# A nanobody on the helical face of an acyl carrier protein

The surface covered by this nanobody is mostly helical, with a few loop residues at its edges, and like much of a typical acyl carrier protein it mixes acidic and hydrophobic side chains. The target comes from Paraburkholderia, and the sequence may be one domain of the protein.

Target sequence: MSTPTSIEDRVKKVIREQMAIYGSFAPDAISNDFSLADDAGFDSLDRVEVAIGLESEFGIEIEDTVVWAMTTVQDAINAVTNAQGVSA

Starting nanobody (VHH): DVQLVESGGGSVQAGGSLRLSCAASGRGIIIFISAWFRQAPGKEREFVVAILWRNGYTSYADSVKGRFTISVDNAKDTVYLQMNSLKPEDTAVYYCAARAGTSDSSKGRLYWGLGTQVTVSS

The predicted pose of the binder on its target:
């Protein structure tokens, strides 16, 4: 990867972009256990948009069972790494 | 404001096909993402499929892959769901959802349709 230092940073970028419609958020406040529903305030369509954003960012396909199981930032990171290890 | 109107629901025998439409209305609207969800009696609403209007990227629930196809008609601000090889388990109210606005520099707002009943009998 050329510019972002980690998959974690790129995943957090996608999540921050989705959060931006609700206002500004402190970038370094997003921990890996940050809850998509409780902390980010995402509804079901927001989660779908995050999944699609991750697929576009990384050039991968994420299974729907994994999308439904993504509750934290760490889950999103895991979804990406697993899909890259299997689908790429 | 955007209004979403679903149509095309109905009753069909297992193995049959239906095509749902979801027309978006409003002045100067830009649709960013459209999705279909469904809810069977006594069950939670579940994701079926979504499409990004900008680039055509799609995401399908595993249970409908290969049987359902989403498409858009930009000229009519309409999204379609072609449902083939229908099974009784596809019986549900199907809801159209979209995020739309009047500027491509903002995310827009989430809108839901009122739903259309699909019934698949064996």
């Amino acid at each position: 990867m050329s510019t972002p230092t980690s998959i974690e940073d790129r995943v957090k970028k996608v999540i921050r972009e989705q959060m931006a419609i609700y206002g500004s958020f402190a970038p370094d406040a997003i921990s890996n256990d940050f809850s998509l529903a409780d902390d980010a305030g995402f509804d079901s369509l927001d989660r779908v948009e995050v999944a699609i954003g991750l697929e576009s960012e990384f050039g991968i396909e994420i299974e729907d069972t994994v999308v439904w199981a993504m509750t934290t930032v760490q889950d999103a990171i895991n979804a990406v790494t697993n899909a890259q290890g299997v689908s790429a | 404001d955007v209004q979403l109107v679903e149509s095309g629901g109905g009753s069909v025998q297992a193995g049959g096909s239906l095509r749902l439409s979801c027309a978006a209305s409003g002045r100067g609207i830009i649709i960013f993402i459209s999705a279909w969800f469904r809810q069977a009696p006594g069950k939670e609403r579940e994701f079926v499929v979504a499409i990004l209007w900008r680039n055509g990227y799609t995401s399908y629930a595993d249970s409908v892959k290969g049987r359902f196809t989403i498409s858009v008609d930009n000229a009519k601000d309409t999204v379609y769901l072609q449902m083939n090889s229908l099974k009784p388990e596809d019986t549900a109210v199907y809801y159209c959802a979209a995020r739309a606005g009047t500027s491509d520099s903002s995310k827009g707002r989430l809108y839901w349709g009122l739903g259309t009943q699909v019934t698949v009998s064996s």

The structures and binding effects described here, however reasonable they look, were all computed and never measured. Residues are numbered sequentially along each chain, not by an antibody scheme, and all mutations are in the binder. Each trial was built on the current lead, the best design up to that point, and compared with it. The first lead was the starting nanobody, which could not be placed on the target with confidence.

## CDR2 and its neighbours at the target's central helix

Trial 1 introduced S59K in CDR2, and predicted binding became far stronger. The nanobody now had a defined pose, in which K59 lay against target I52 and E55, formed a salt bridge with E55 and hydrogen-bonded to the backbone of target I62. Lysine probably suited this spot because its long hydrocarbon stem can cover a hydrophobic residue while its charged tip reaches oxygen atoms beyond. This design became the current lead.

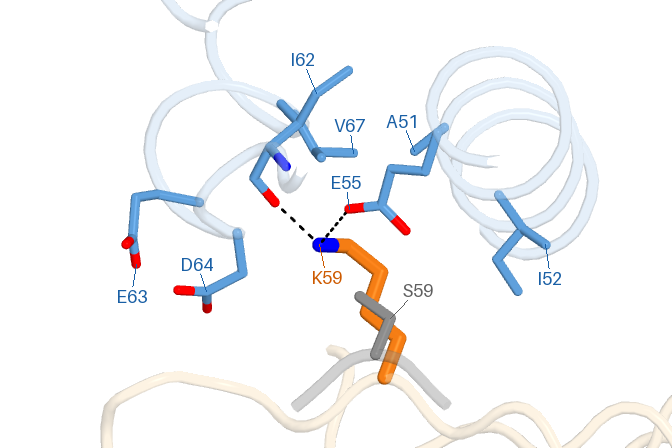
S59K near target I52, E55 and I62, with the old side chain in gray, the new one in orange and target residues in blue. The close-ups each come from a single predicted structure, whose polar contacts are dashed; the description keeps to bonds found in a majority of the models.

Trial 2 combined I33R, L52S and L110I, giving weaker predicted binding. In CDR1, R33 added a salt bridge with target E49, which I33 had only rested against, and in CDR3, I110 kept the contact with target L45. In CDR2, however, S52 lost the leucine's hold on target I52, and binder Y57 came away from target E55. The lost packing may have outweighed the new charge pair, though the mutations could not be judged separately.

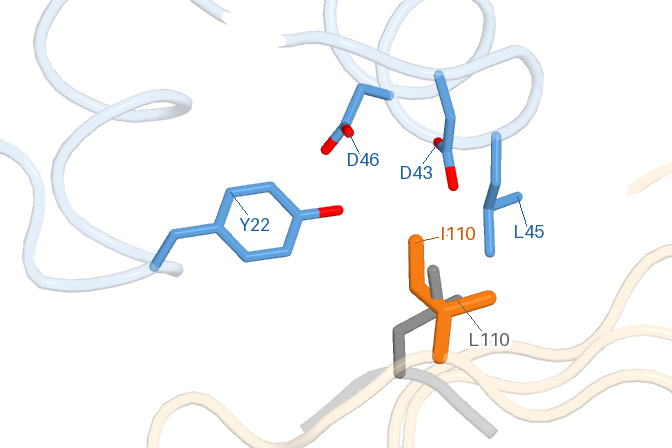
L110I beside target D43, L45 and D46.

With I33Y, Y57V and K59R in trial 3, predicted binding was again weaker. Y33 reached target I52 as well as E49. R59 kept the salt bridge to target E55 and the backbone hydrogen bond, and added a bridge to target D64. V57 only grazed target I52, whereas the tyrosine had packed against I52 and E55 and hydrogen-bonded to the latter. Extra contacts at some positions did not make the whole set an improvement.

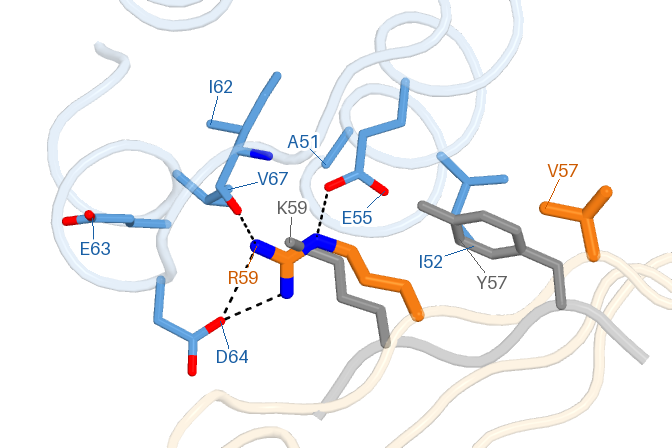
K59R and Y57V near target I52, E55 and D64.

Trial 4 tested L52I alone and left predicted binding essentially unchanged. Like the leucine, the isoleucine sat against target I52, and binder I33 picked up a contact with target L45. Either branched hydrophobic side chain seemed to serve here. The lead was retained.

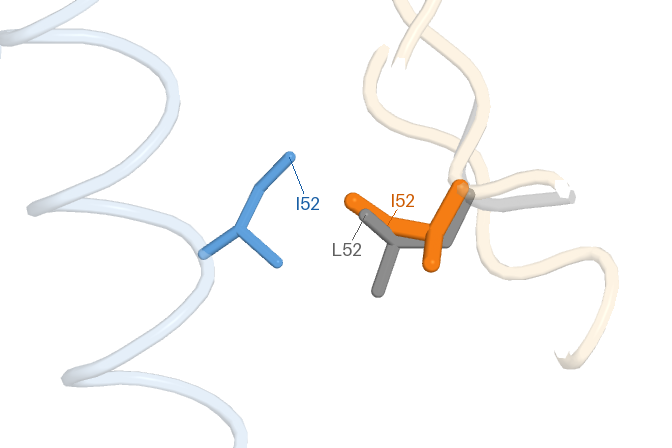
Binder mutation L52I facing the target's own I52.

Predicted binding weakened in trial 5, which brought together L52A, Y57G and A98D. A52 still met target I52, but G57 barely did and had no side chain to bond with target E55. D98 in CDR3 lost the alanine's light touch on target L45, and framework F37 left target S44. Trimming CDR2 and adding negative charge toward an acidic protein were both plausible costs.

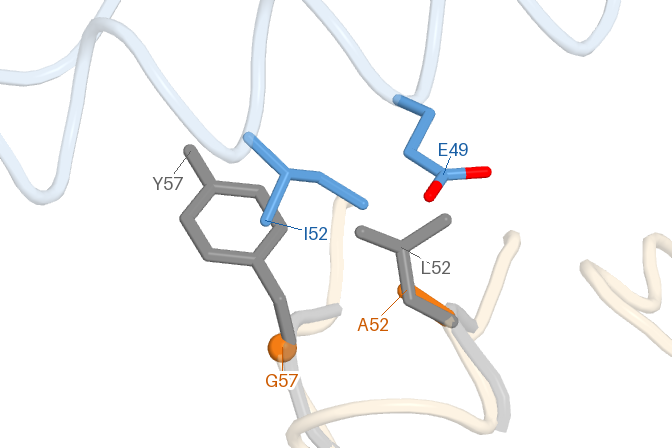
Y57G and L52A near target E49 and I52, with the old binder laid onto the new pose.

Trial 6 made the single mutation K59V, and predicted binding was far weaker. Valine still packed against target I52, but the salt bridge to target E55 and the hydrogen bond to the target I62 backbone were gone. A new contact between binder R99 and target Y22 did not compensate. Hydrophobic contact alone was apparently too little at position 59.

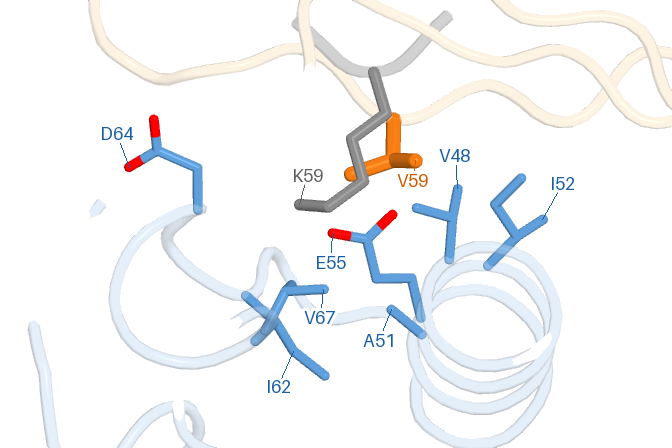
K59V near target I52, E55 and I62.

## The rim around target I21 and Y22, and the CDR2 edge

K107R, in trial 7, made no appreciable difference to predicted binding. This CDR3 lysine had lain against target I21, and the arginine extended the contact to target Y22, while binder Y57 lost its packing on target E55. Neither basic residue formed a salt bridge, which may explain why they were interchangeable.

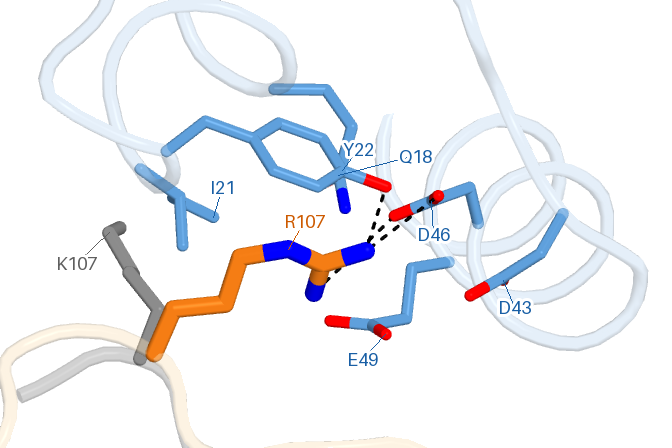
K107R near target I21 and Y22, with the old binder laid onto the new pose.

Trial 8 carried L52I, Y57D and T58A, and predicted binding stayed about level. Binder I52 touched target E49 as well as target I52. D57 kept a contact with target I52 but gave up the tyrosine's hydrogen bond to E55, and A58 brushed target I52 where threonine had made no lasting contact. Binder K107 gained target Y22, while F37 lost target S44. The tyrosine's hydrogen bond thus looked dispensable, at least in this combination. The lead did not change.

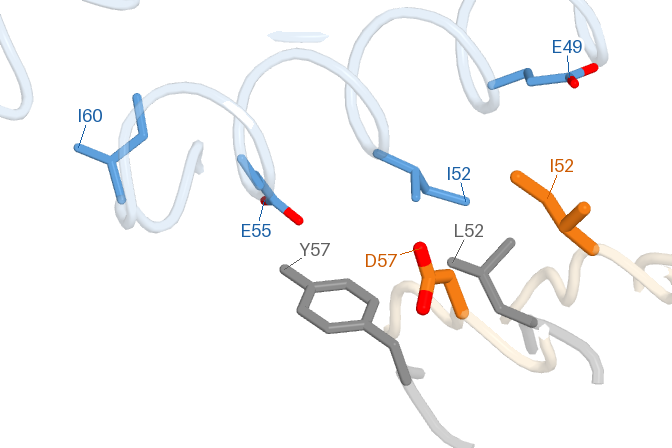
Y57D and L52I near target E49, I52 and E55.

In trial 9, Y57A, K59S and K107R together made predicted binding weaker. S59 touched target I52 but made neither of the lysine's polar bonds, and A57 also lost hold of target E55. R107 lay against target Y22 instead of I21, and binder F37 left target S44. Since K107R alone had been neutral, the CDR2 mutations were the likelier cause. This variant kept a pose despite sharing S59 with the starting design, which the contacts did not explain.

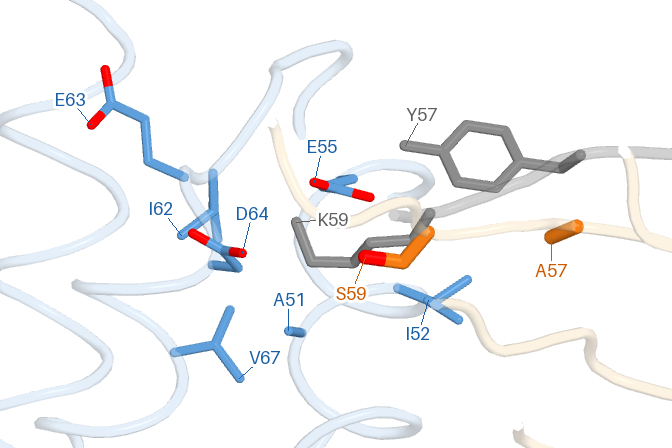
K59S and Y57A near target I52, E55 and I62.

Trial 10 tried K107T, with little change in predicted binding. Threonine only skimmed target A20, I21, Y22 and G23 in place of the lysine's packing on I21, and binder I33 gained target L45. With lysine, arginine and threonine all faring alike, position 107 appeared to need neither length nor charge.

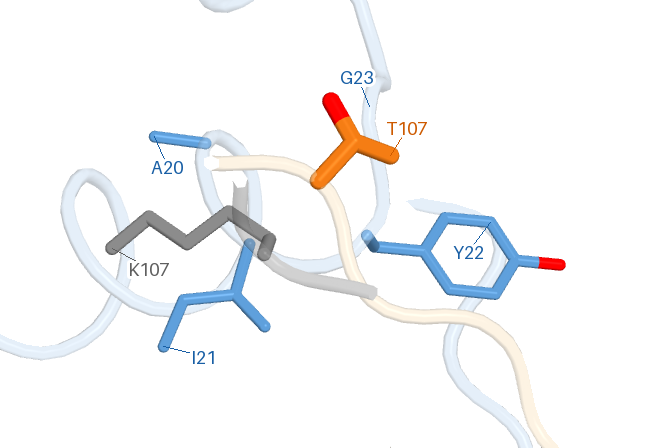
K107T beside target A20, I21, Y22 and G23, with the old binder laid onto the new pose.

## The three CDRs around target D46, E49 and E55

Trial 11 joined I33N, K59L and R99D, and predicted binding was far weaker. No reliable pose remained, so only the former contacts could be read. I33 had rested on target E49, K59 had paired with target E55, and R99 in CDR3 had packed against target I21 and formed a salt bridge with E49. Removing both positive charges and putting an acid in place of one plausibly spoiled the match with this acidic surface.

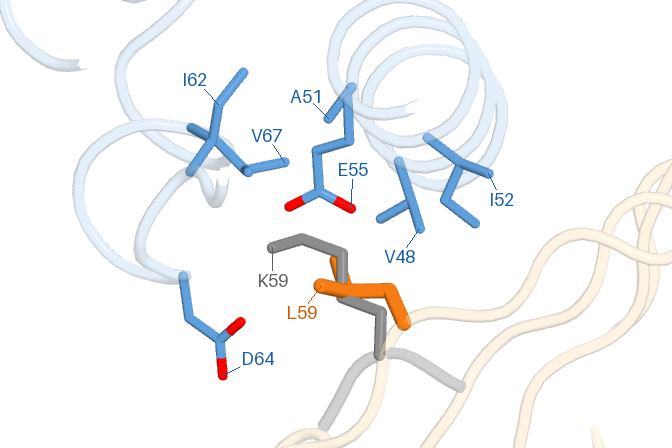
K59L near target I52, E55 and I62.

For I33Y alone, in trial 12, predicted binding was much the same. The tyrosine kept the contact with target E49, added target I52 and hydrogen-bonded to target Q18. Binder F32, A35 and R99 also gained contacts, with target I21, L45 and Y22 respectively. The busier interface brought no clear benefit, and I33 stayed. The result also suggested that the loss in trial 3 arose from the CDR2 mutations or from the combination.

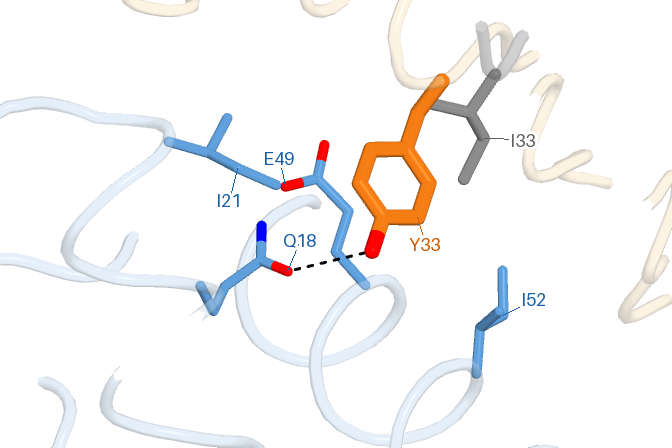
I33Y near target Q18, E49 and I52.

G28T, K59S and R109Y made up trial 13, in which predicted binding was much weaker. The model could no longer place the nanobody confidently. Neither G28 in CDR1 nor R109 in CDR3 had been in steady contact with the target, so the only direct interactions removed were those of K59. That fitted the earlier substitutions at position 59, although altered loop shape or the loss of the arginine's charge could also have contributed.

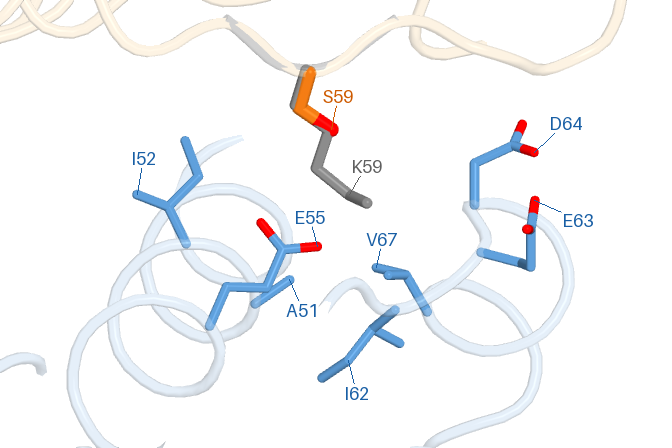
K59S near target I52, E55 and I62, with the variant laid onto the earlier design's pose.

Trial 14 combined L52I, Y57D and R99K, and predicted binding was far stronger. Where R99 had packed against target I21 and paired with E49, K99 lay against target Y22 and formed a salt bridge with D46. Binder I52 covered target E49 and I52, while D57 only brushed target I52 and S56. Binder F32 gained target Y22 and I33 gained target L45, as F37 lost its packing on target S44 and L110 loosened from target L45.

The two CDR2 mutations had been neutral alongside T58A in trial 8, so the new charge pairing at position 99 was a plausible explanation. R99K was never tested alone, however, and the gain belonged to the set. All three were carried into the new current lead.

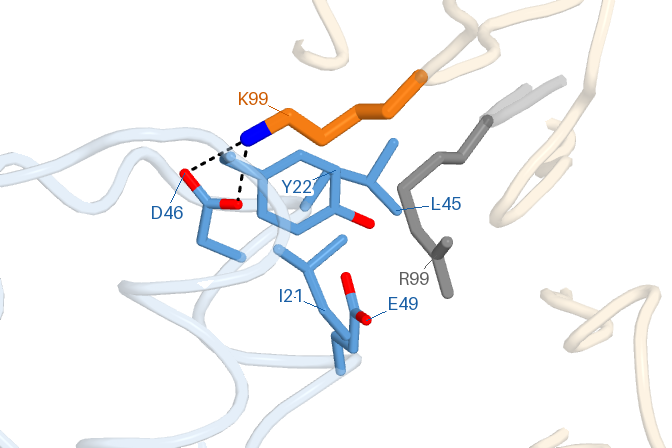
R99K among target I21, Y22, D46 and E49.

## The hydrophobic stretch from target Y22 through L45 to I52

Trial 15 applied A50I, K59F and L110K, and predicted binding turned far weaker. No trustworthy pose was found. In the lead, A50 had lightly touched target V48 and I52, and L110 had done the same with target D43 and L45. Isoleucine may have crowded the first site and lysine may have suited the second poorly, while phenylalanine could not supply the salt bridge or backbone hydrogen bond of K59.

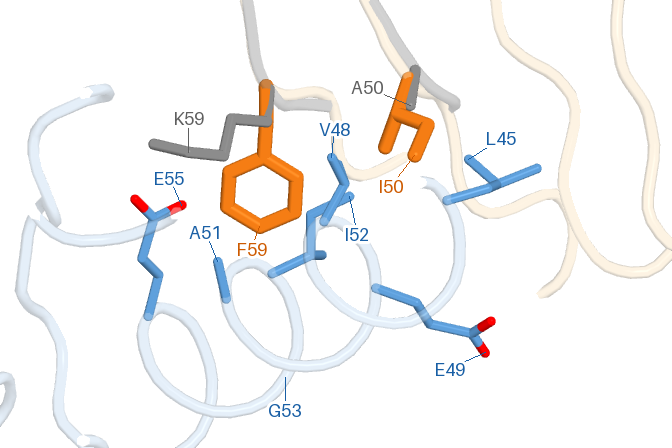
K59F and A50I near target V48, I52 and E55, with the variant laid onto the earlier design's pose.

Predicted binding held roughly steady with F32L in trial 16. The phenylalanine in CDR1 had covered target I21 and Y22, whereas leucine kept only Y22, and binder K99 gained a salt bridge with target D43. An aromatic ring did not seem essential here, but the lead kept F32.

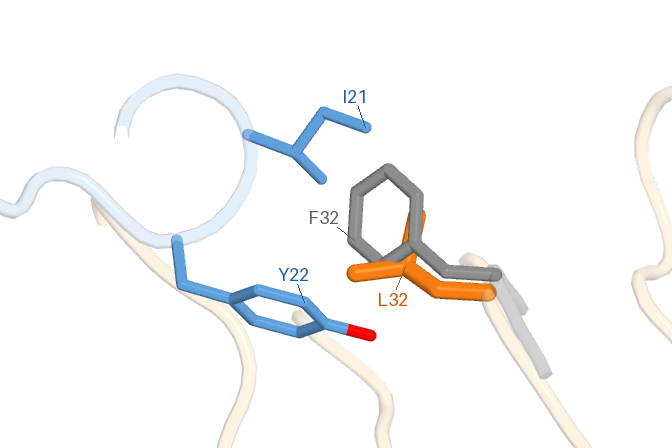
F32L beside target I21 and Y22.

Trial 17 changed only A97S, at the base of CDR3, and predicted binding came out weaker. Alanine and serine both just touched target L45, so the contacts did not account for the difference. A hydroxyl may have been unwelcome beside the leucine, or may have disturbed the loop's footing.

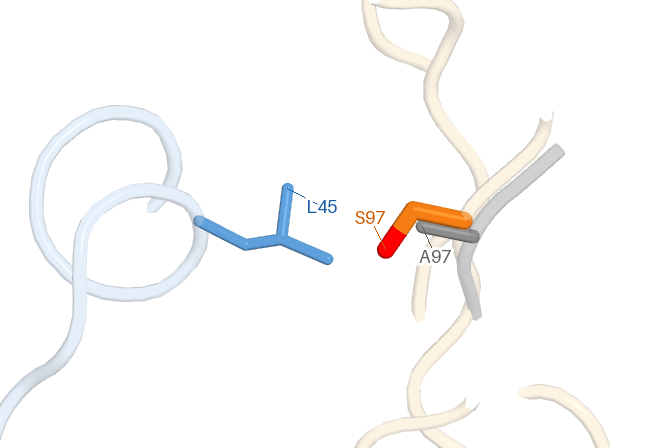
A97S beside target L45.

Trial 18 brought F32R, I33L and L110F, and predicted binding was a great deal weaker. R32 kept target I21 and formed a salt bridge with target E49, but no longer touched target Y22, which binder K107 now met. L33 contacted target L45 and E49 as isoleucine had, and F110 packed more fully against L45. The contacts offered no clear reason for so large a loss. A charged residue replacing a hydrophobic one at position 32 was one possibility among the three mutations.

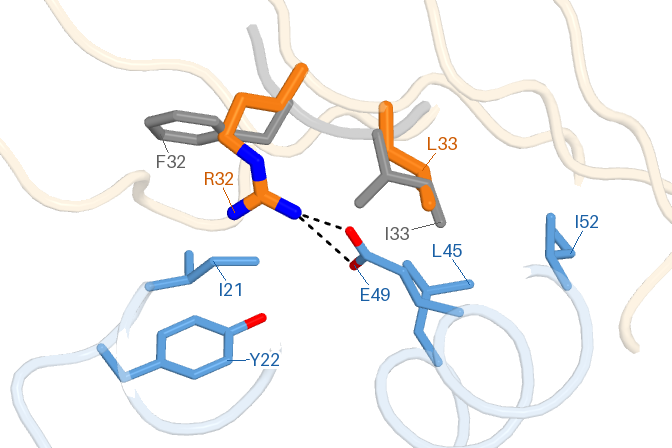
F32R and I33L near target I21, Y22, L45 and E49.

## The whole interface

The best design overall was the lead from trial 14, carrying L52I, Y57D, S59K and R99K. Its predicted binding was far stronger than that of the starting nanobody, though the modelled interface was only moderately confident.

Final sequence: DVQLVESGGGSVQAGGSLRLSCAASGRGIIIFISAWFRQAPGKEREFVVAIIWRNGDTKYADSVKGRFTISVDNAKDTVYLQMNSLKPEDTAVYYCAAKAGTSDSSKGRLYWGLGTQVTVSS

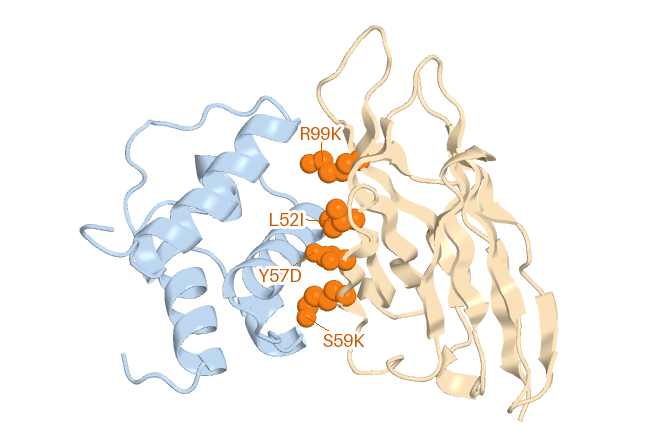
The final complex, with the target in pale blue, the binder in pale orange and side chains that differ from the start as orange spheres.

The predictions favored a hydrophobic centre flanked by well-placed positive charges. The clearest preference was for lysine at binder position 59, spanning target A51 and I52 to reach E55 and the I62 backbone. Lysine at 99, against target Y22 and D46, was part of the best combination. At the edge, framework K65 paired with target E61, and binder D62 made a backbone hydrogen bond to target D64 despite their like charges, though neither position was varied.

In the centre, the favored design used hydrophobic side chains: binder F32 on target I21 and Y22, I33, A35 and F37 around target L45, F47 on target V48 and W68, and isoleucine at 52 on target I52. Leucine was tolerated at 32 and 52, and tyrosine at 33. Position 107 accepted varied side chains, and 57 did not require its tyrosine.

The predictions argued most directly against losing the lysine at 59 and against serine in place of alanine at 97. Less certainly, since these came only in combinations, they disfavored small residues at 52, acids at 98 or 99, and arginine at 32 or 33. On this acidic target, an added salt bridge was not enough in itself to strengthen predicted binding.